Client: What is the target?

Consultant: A PTS EIIB type-2 domain-containing protein from Enterococcus, possibly just one domain of it.

Client: The target sequence: MKKVNILCVCGAGLGTSLMAKMKVDKLLKEVGLKANVEATDAGSVRGQKVDLIVTTEAISKALGEVAGSKMVTVKNFADNAEFRNSVLPILNEFMEAGE

The starting nanobody: QVQLQESGGGLVQAGGSLRLSCAASGRTSRLNEVGWFRQAPGKEREFVTAIIVRSGYTNYADSVKGRFTISRDNAKNTAYLQMNSLKPEDTAVYYCAGSSRVVGDSSEDMKYWGQGTQVTVSS

This is the structural model for those sequences.
Amino acid sequence: MKKVNILCVCGAGLGTSLMAKMKVDKLLKEVGLKANVEATDAGSVRGQKVDLIVTTEAISKALGEVAGSKMVTVKNFADNAEFRNSVLPILNEFMEAGE
Amino acid sequence: QVQLQESGGGLVQAGGSLRLSCAASGRTSRLNEVGWFRQAPGKEREFVTAIIVRSGYTNYADSVKGRFTISRDNAKNTAYLQMNSLKPEDTAVYYCAGSSRVVGDSSEDMKYWGQGTQVTVSS
Repeated sequence: MKKVNILCVCGAGLGTSLMAKMKVDKLLKEVGLKANVEATDAGSVRGQKVDLIVTTEAISKALGEVAGSKMVTVKNFADNAEFRNSVLPILNEFMEAGE
Repeated sequence: QVQLQESGGGLVQAGGSLRLSCAASGRTSRLNEVGWFRQAPGKEREFVTAIIVRSGYTNYADSVKGRFTISRDNAKNTAYLQMNSLKPEDTAVYYCAGSSRVVGDSSEDMKYWGQGTQVTVSS
């Protein structure tokens, strides 16, 4: 089965992108979805083909639509409940598509 | 379509134990979360516990942690709820619930429901 590729792009310094990566990794373990997760900057996004971009509203607006990628935004990455509620639905979609 | 059927409810004395079963049938390959909710008369239905089929990850309501254990036999498509150290406040109709998605403790997002089994804990 092809692994899902996920980018975390926060733009508020490396710390928030790495926090997002850690939270995505934890959630992937919980749901049992195999995926590659990387933290990166906004300038590097368009050169990569990924399945999901986890980002902020500001960066999402600046990037616009990225062909072939789904995008989710999180307002407060430190809020575990918000992060889960924002990201989990798209992980469910990937698990359903991989059936 | 997934059908869920609970069994194992009944009357038990406080401090006792009871094991509930939830047998799944139909398109069970689509089932990724199985859990238990309970509803006492006059109260809202509340989350008890759930297990995620793909990962084995479990979650428990604070009120049952250390007393209740969820498990699943994948070959039989059956989830079990082992209830130990039962208290009168555990008295409720227990519902098995399931989803093709990981939905956590949200009853609104569960798609499949059993008919419920009564658990009564006497003092």

Where is the site?

Consultant: It spans two helical stretches of the target, Leu27 to Val31 and Arg84 to Glu96, plus loop residues Gly32 and Leu33. Numbering is sequential along each chain, not by an antibody scheme. All structures and binding effects here are computed, not measured, and may be mistaken.

Client: Is p.Asn32Arg, in the binder's CDR1, predicted to be good or bad for binding?

Consultant: Bad. Asn32 only grazes the target's Val31 and Met95, and the arginine mutant has no reliable pose. Such faint contacts don't explain the loss. The starting design stays the baseline, our best so far.

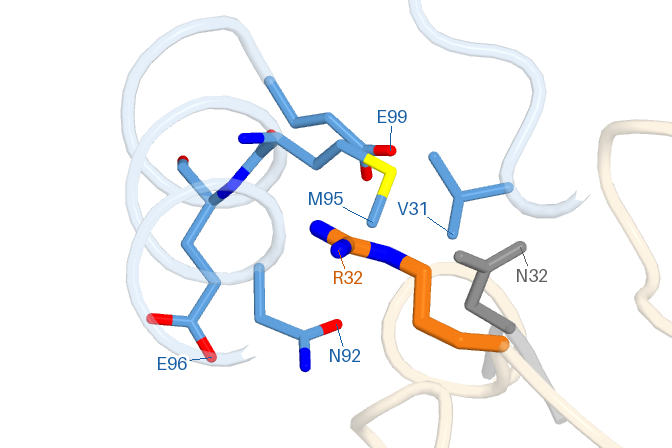
The p.Asn32Arg mutation, old side chain gray and new orange, with target residues including Val31 and Met95 in blue. Throughout, dashed lines are the polar contacts of just the one model drawn; only those that persist from model to model count as bonds in the text.

Client: Is p.Tyr57Phe, in CDR2, a predicted upgrade or downgrade?

Consultant: Neither; a sideways move, not kept. Both rings rest against the target's Glu30, so the hydroxyl seems dispensable. Elsewhere, the binder's Arg54 loses contact with target Gly32.

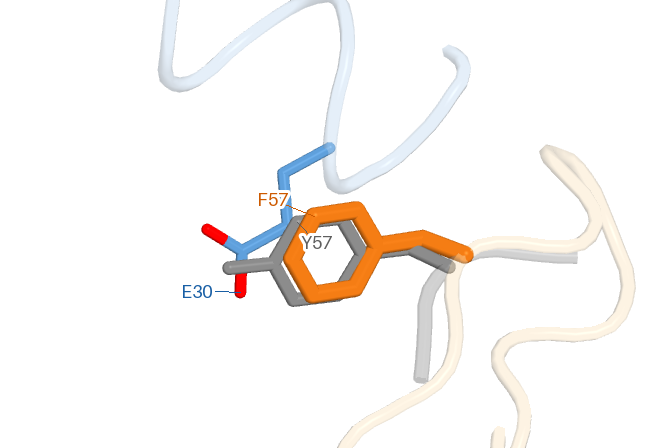
The p.Tyr57Phe mutation with target Glu30.

Client: True or false: p.Arg54Val, in CDR2, changes predicted binding very little.

Consultant: False; it deteriorates sharply. Arg54 lies against the target's Gly32 and Met95, whereas the valine mutant cannot be placed with confidence. A short, branched side chain probably lacks the reach.

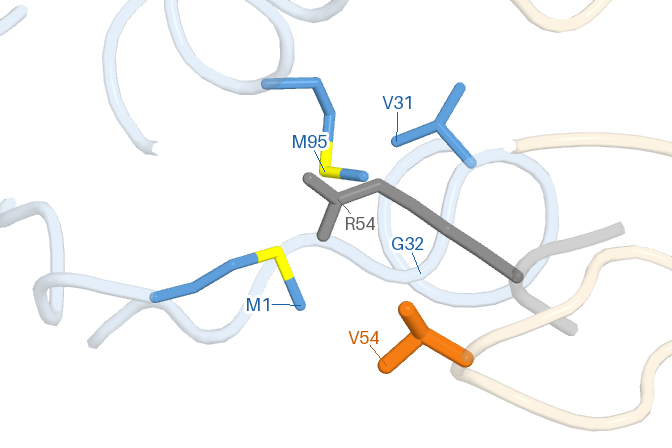
The p.Arg54Val mutation with target Val31, Gly32 and Met95.

Client: True or false: the CDR3 mutant p.Gly104Tyr is predicted to bind less tightly than the baseline.

Consultant: False; it is predicted to bind far more tightly. Glycine has no side chain and makes no lasting contact. Tyrosine settles against the target's Leu27, Arg84 and Leu88 and hydrogen-bonds to Glu30. Its ring plausibly covers nonpolar surface while its hydroxyl serves the acidic neighbor. The binder's Ile52 loses contact with Glu30, but this mutant becomes the baseline.

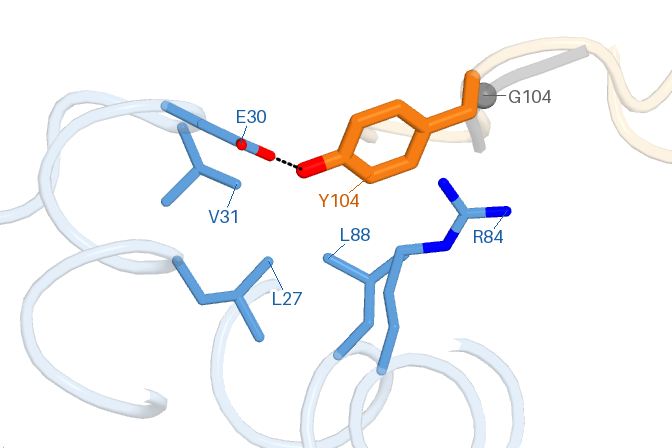
The p.Gly104Tyr mutation with target Leu27, Glu30, Arg84 and Leu88.

Client: With Tyr104 in place, does p.Asn32Arg look good or bad for binding?

Consultant: Neither good nor bad, by prediction. The binder trades a glancing contact with target Met95 for a salt bridge to Glu99. That residue ends the target chain and may be too exposed and mobile to reward the pairing. The baseline stands.

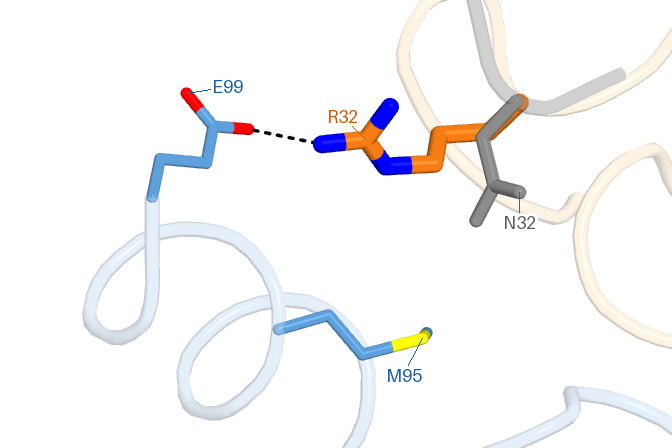
The p.Asn32Arg mutation with target Met95 and Glu99.

Client: Upgrade or downgrade for predicted binding: p.Arg101Thr, in CDR3?

Consultant: A large downgrade. Arg101 lies along the target's Asn92 and Glu96 and forms a salt bridge with the latter. With threonine, no dependable pose emerges, presumably because both length and positive charge are gone.

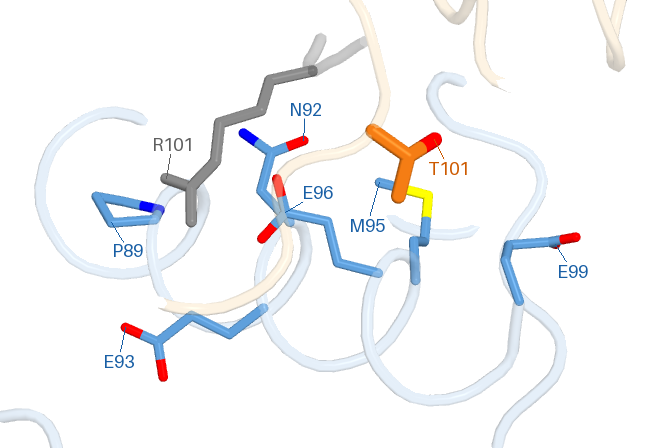
The p.Arg101Thr mutant laid onto the baseline pose, with target Asn92 and Glu96.

Client: True or false: p.Ser55Ala, in CDR2, leaves predicted binding nearly unchanged.

Consultant: False; it deteriorates greatly. Ser55 hydrogen-bonds to the backbone of target Glu30, and the alanine mutant has no convincing placement. Only a hydroxyl is removed, which suggests that this bond anchors the loop.

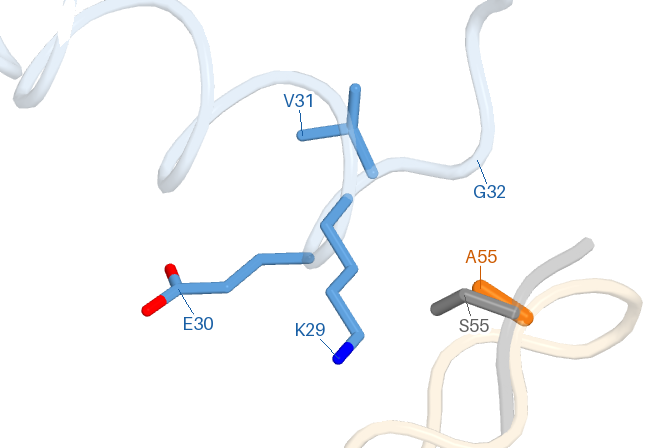
The p.Ser55Ala mutant laid onto the baseline pose, with target Lys29, Glu30 and Val31.

Client: True or false: the p.Tyr57Asp mutant should bind less tightly.

Consultant: True, far less tightly in the prediction. Tyr57 leans on the target's Glu30, while aspartate leaves the pose uncertain. Since phenylalanine is tolerated, the likely trouble is losing the ring, putting a negative charge beside a glutamate, or both.

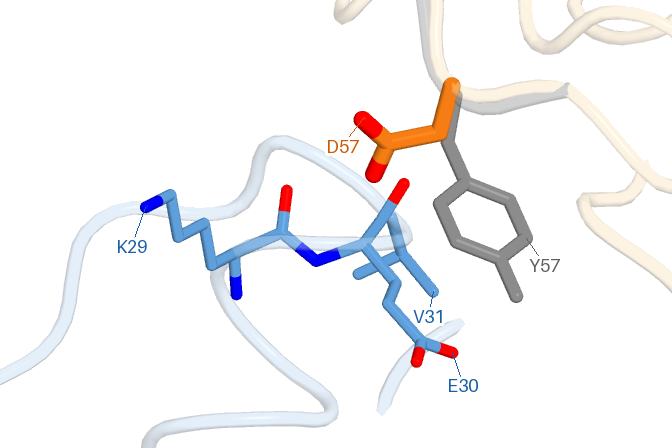
The p.Tyr57Asp mutant laid onto the baseline pose, with target Lys29 and Glu30.

Client: Is p.Val102Trp, in CDR3, expected to be good or bad for binding?

Consultant: Very bad. Val102 nestles against the target's Val31 and Leu88, and its backbone hydrogen-bonds to Asn92. Tryptophan yields no trustworthy pose. It is hydrophobic too, but probably too bulky to let the backbone sit so close.

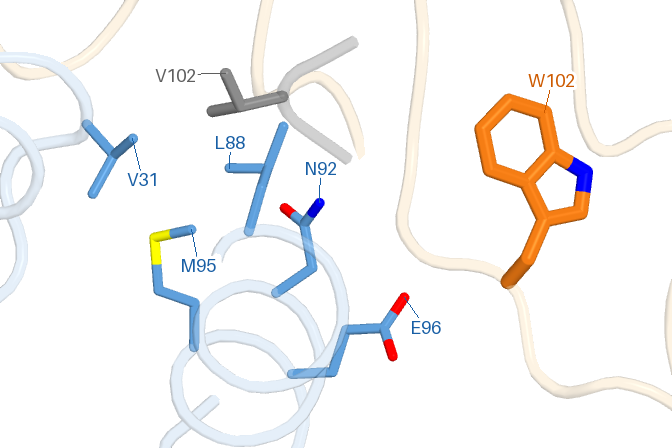
The p.Val102Trp mutant laid onto the baseline pose, with target Val31, Leu88 and Asn92.

Client: Is p.Arg54His a predicted upgrade or downgrade?

Consultant: A steep downgrade. Arginine's contacts with target Gly32 and Met95 give way to an unresolved pose. Histidine is polar, but shorter and mostly uncharged, so like valine it may lack arginine's reach or charge.

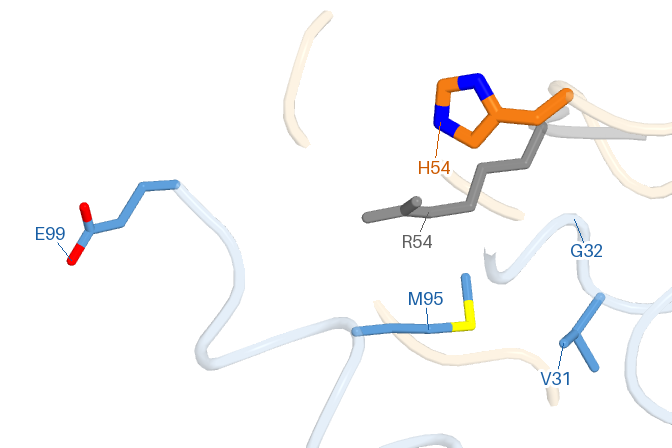
The p.Arg54His mutation with target Gly32, Met95 and Glu99.

Client: True or false: p.Tyr104Lys makes little difference to predicted binding.

Consultant: False; it falls a long way. Tyr104 covers the target's Leu27, Arg84 and Leu88 and bonds to Glu30, but the lysine mutant finds no reliable position. Although lysine could in principle pair with Glu30, it offers no broad ring and may bring positive charge too near Arg84.

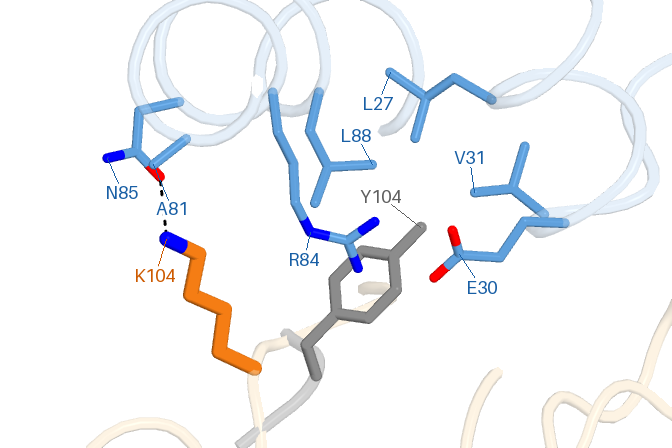
The p.Tyr104Lys mutation with target Leu27, Glu30, Arg84 and Leu88.

Client: True or false: p.Asp105Tyr, in CDR3, loosens predicted binding.

Consultant: False; it tightens it. Asp105 just brushes the target's Arg84, and Tyr105 has no persistent target contact. The gains appear elsewhere: binder Tyr57 adds a hydrogen bond to Glu30, and Tyr104 now also touches Val31. The effect may be indirect, through the way CDR3 sits. The new baseline carries Tyr104 and Tyr105.

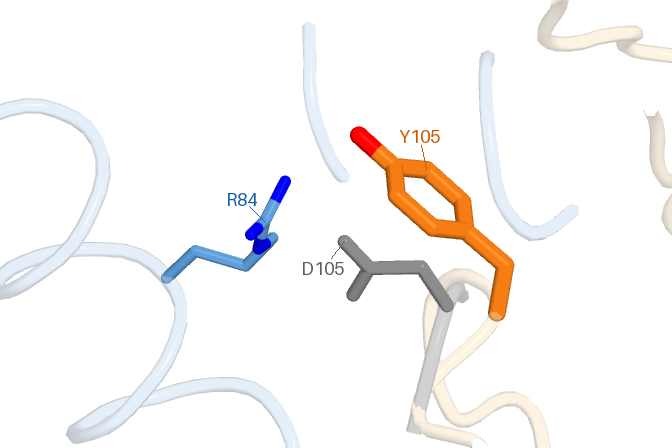
The p.Asp105Tyr mutation with target Arg84.

Client: On this baseline, is p.Asn32Arg predicted to be good or bad?

Consultant: Neither. A faint touch on target Met95 again becomes a salt bridge with Glu99. The binder's Arg54 gains packing on Gly32, while Arg101 loses its packing on Glu96. An added salt bridge need not bring a net benefit, and Asn32 stays.

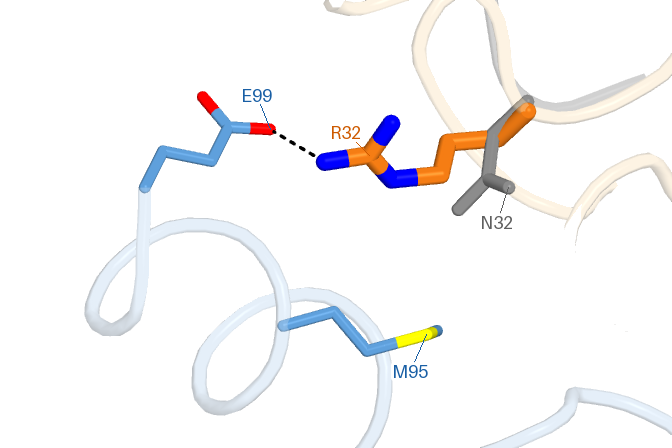
The p.Asn32Arg mutation with target Met95 and Glu99.

Client: Would p.Met110Phe, in CDR3, be an upgrade or a downgrade?

Consultant: A predicted downgrade. Neither side chain keeps contact with the target, yet the binder's Tyr104 loses its hold on target Val31. Perhaps methionine supports the loop's shape in a way the rigid ring cannot.

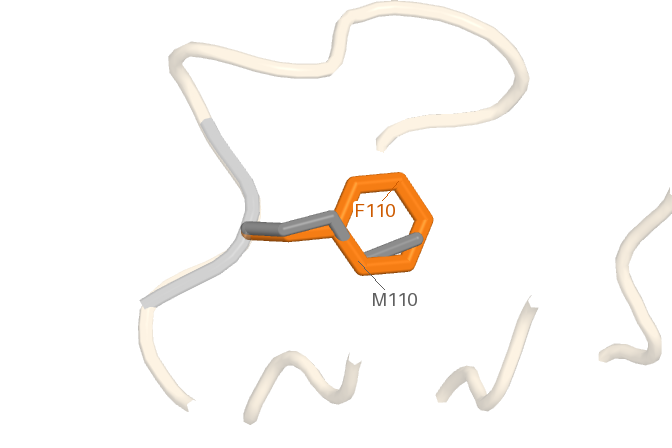
The p.Met110Phe mutation, with no target residue close enough to draw.

Client: True or false: p.Tyr57Phe now changes predicted binding very little.

Consultant: True. Phenylalanine gives up the hydrogen bond to target Glu30 but still rests against it, and the binder's Arg30 picks up a salt bridge with Glu99. That may compensate, though both phenylalanine mutants suggest the ring matters more than the hydroxyl. Tyr57 stays.

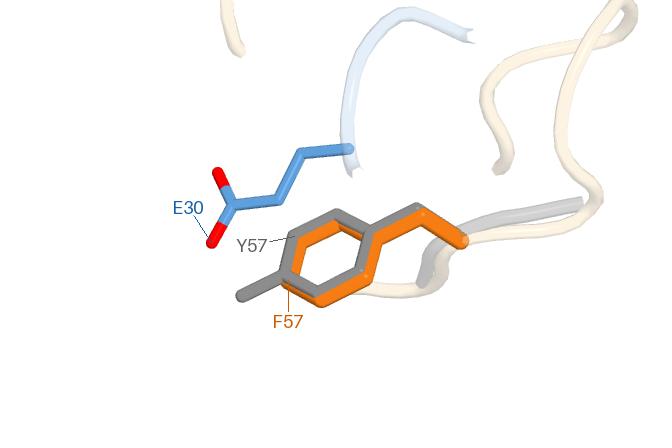
The p.Tyr57Phe mutation with target Glu30.

Client: True or false: the p.Arg54Phe mutant is expected to bind less tightly.

Consultant: True, by a wide margin. In this baseline, Arg54 hydrogen-bonds to the backbone of target Gly32 and lies against Met95. Phenylalanine merely skims Val31 and Gly32. Taken with valine and histidine, this suggests the position needs a long, flexible side chain with a charged, hydrogen-donating tip.

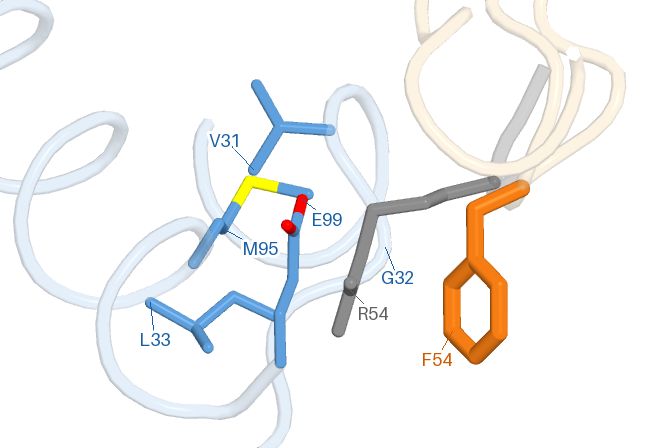
The p.Arg54Phe mutation with target Val31, Gly32 and Met95.

Client: Good or bad for predicted binding: p.Leu31Ile, in CDR1?

Consultant: Neither, so it is not kept. These similar side chains both lack steady contact with the target. The binder's Arg54 gains packing on target Gly32, without evident benefit.

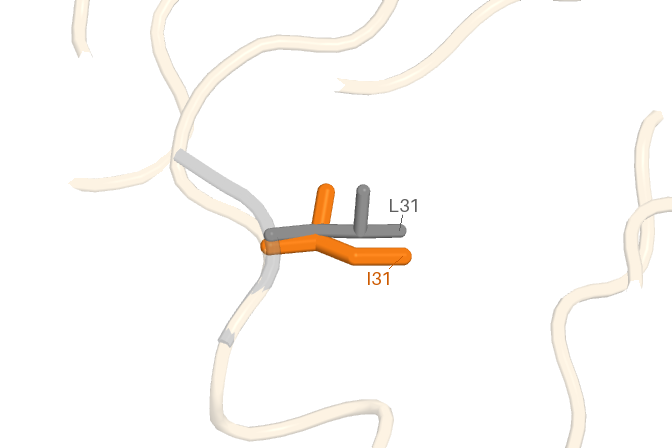
The p.Leu31Ile mutation, with no target residue near enough to show.

Client: Is p.Asp109Gly, in CDR3, a predicted upgrade or downgrade?

Consultant: A sideways move. Neither residue engages the target consistently, which may be why removing the charge matters so little. The baseline is unchanged.

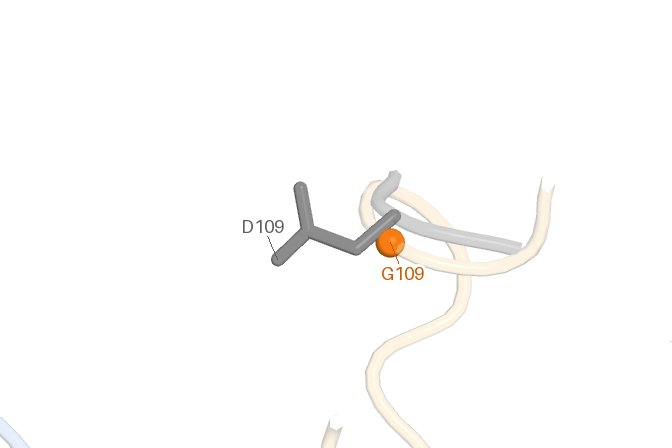
The p.Asp109Gly mutation, with no target residue within drawing range.

Client: True or false: p.Ser55Trp hardly alters predicted binding.

Consultant: False; it deteriorates severely. Serine bonds to the backbone of target Glu30, and tryptophan leaves no credible pose. Alanine and tryptophan differ greatly in size but both lack the hydroxyl, pointing to that bond as the common loss. Crowding may add to it here.

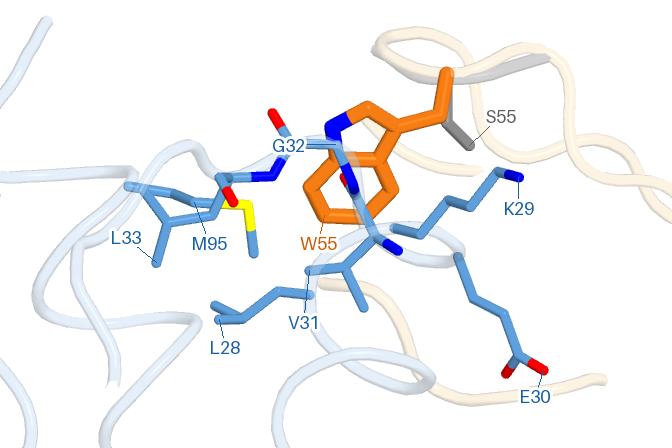
The p.Ser55Trp mutant laid onto the baseline pose, with target Glu30, Val31 and Gly32.

Client: Which design is best overall?

Consultant: The one carrying p.Gly104Tyr and p.Asp105Tyr. It is predicted to bind far better than the start, with a confidently modelled interface.

Its sequence: QVQLQESGGGLVQAGGSLRLSCAASGRTSRLNEVGWFRQAPGKEREFVTAIIVRSGYTNYADSVKGRFTISRDNAKNTAYLQMNSLKPEDTAVYYCAGSSRVVYYSSEDMKYWGQGTQVTVSS

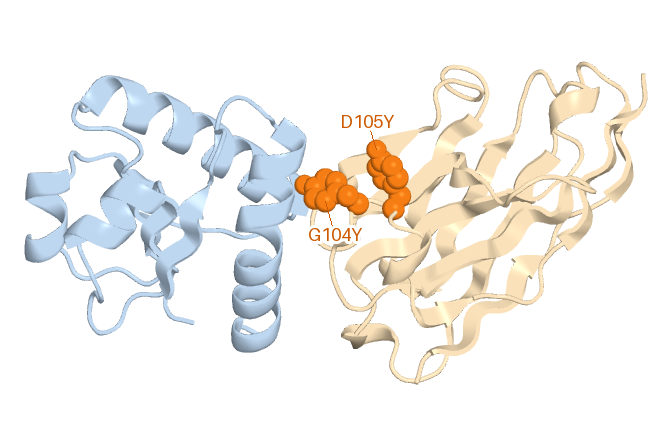
The whole final complex, target pale blue and binder pale orange, with the side chains changed from the start as orange spheres.

Client: So what does this target want from a binder?

Consultant: The predictions favor a grip shared by CDR2 and CDR3. In CDR3, they favor tyrosine at 104, covering the target's Leu27, Val31, Arg84 and Leu88 and bonding to Glu30. Position 102 suits a compact hydrophobic residue against Val31 and Leu88, and 101 a long, positive one paired with Glu96. Tyrosine at 105 and methionine at 110 seem to help indirectly.

In CDR2, they favor arginine at 54 reaching target Gly32 and Met95, a small hydroxyl-bearing residue at 55 for the Glu30 backbone, and an aromatic ring at 57 against Glu30. Ile52 rests on Val31, though no mutant tests it.

They argue against shortening either arginine or swapping Arg54 for a ring, removing the hydroxyl at 55, an acid at 57, great bulk at 102 and lysine at 104. Reaching for the target's Glu99 from CDR1 brings no predicted gain.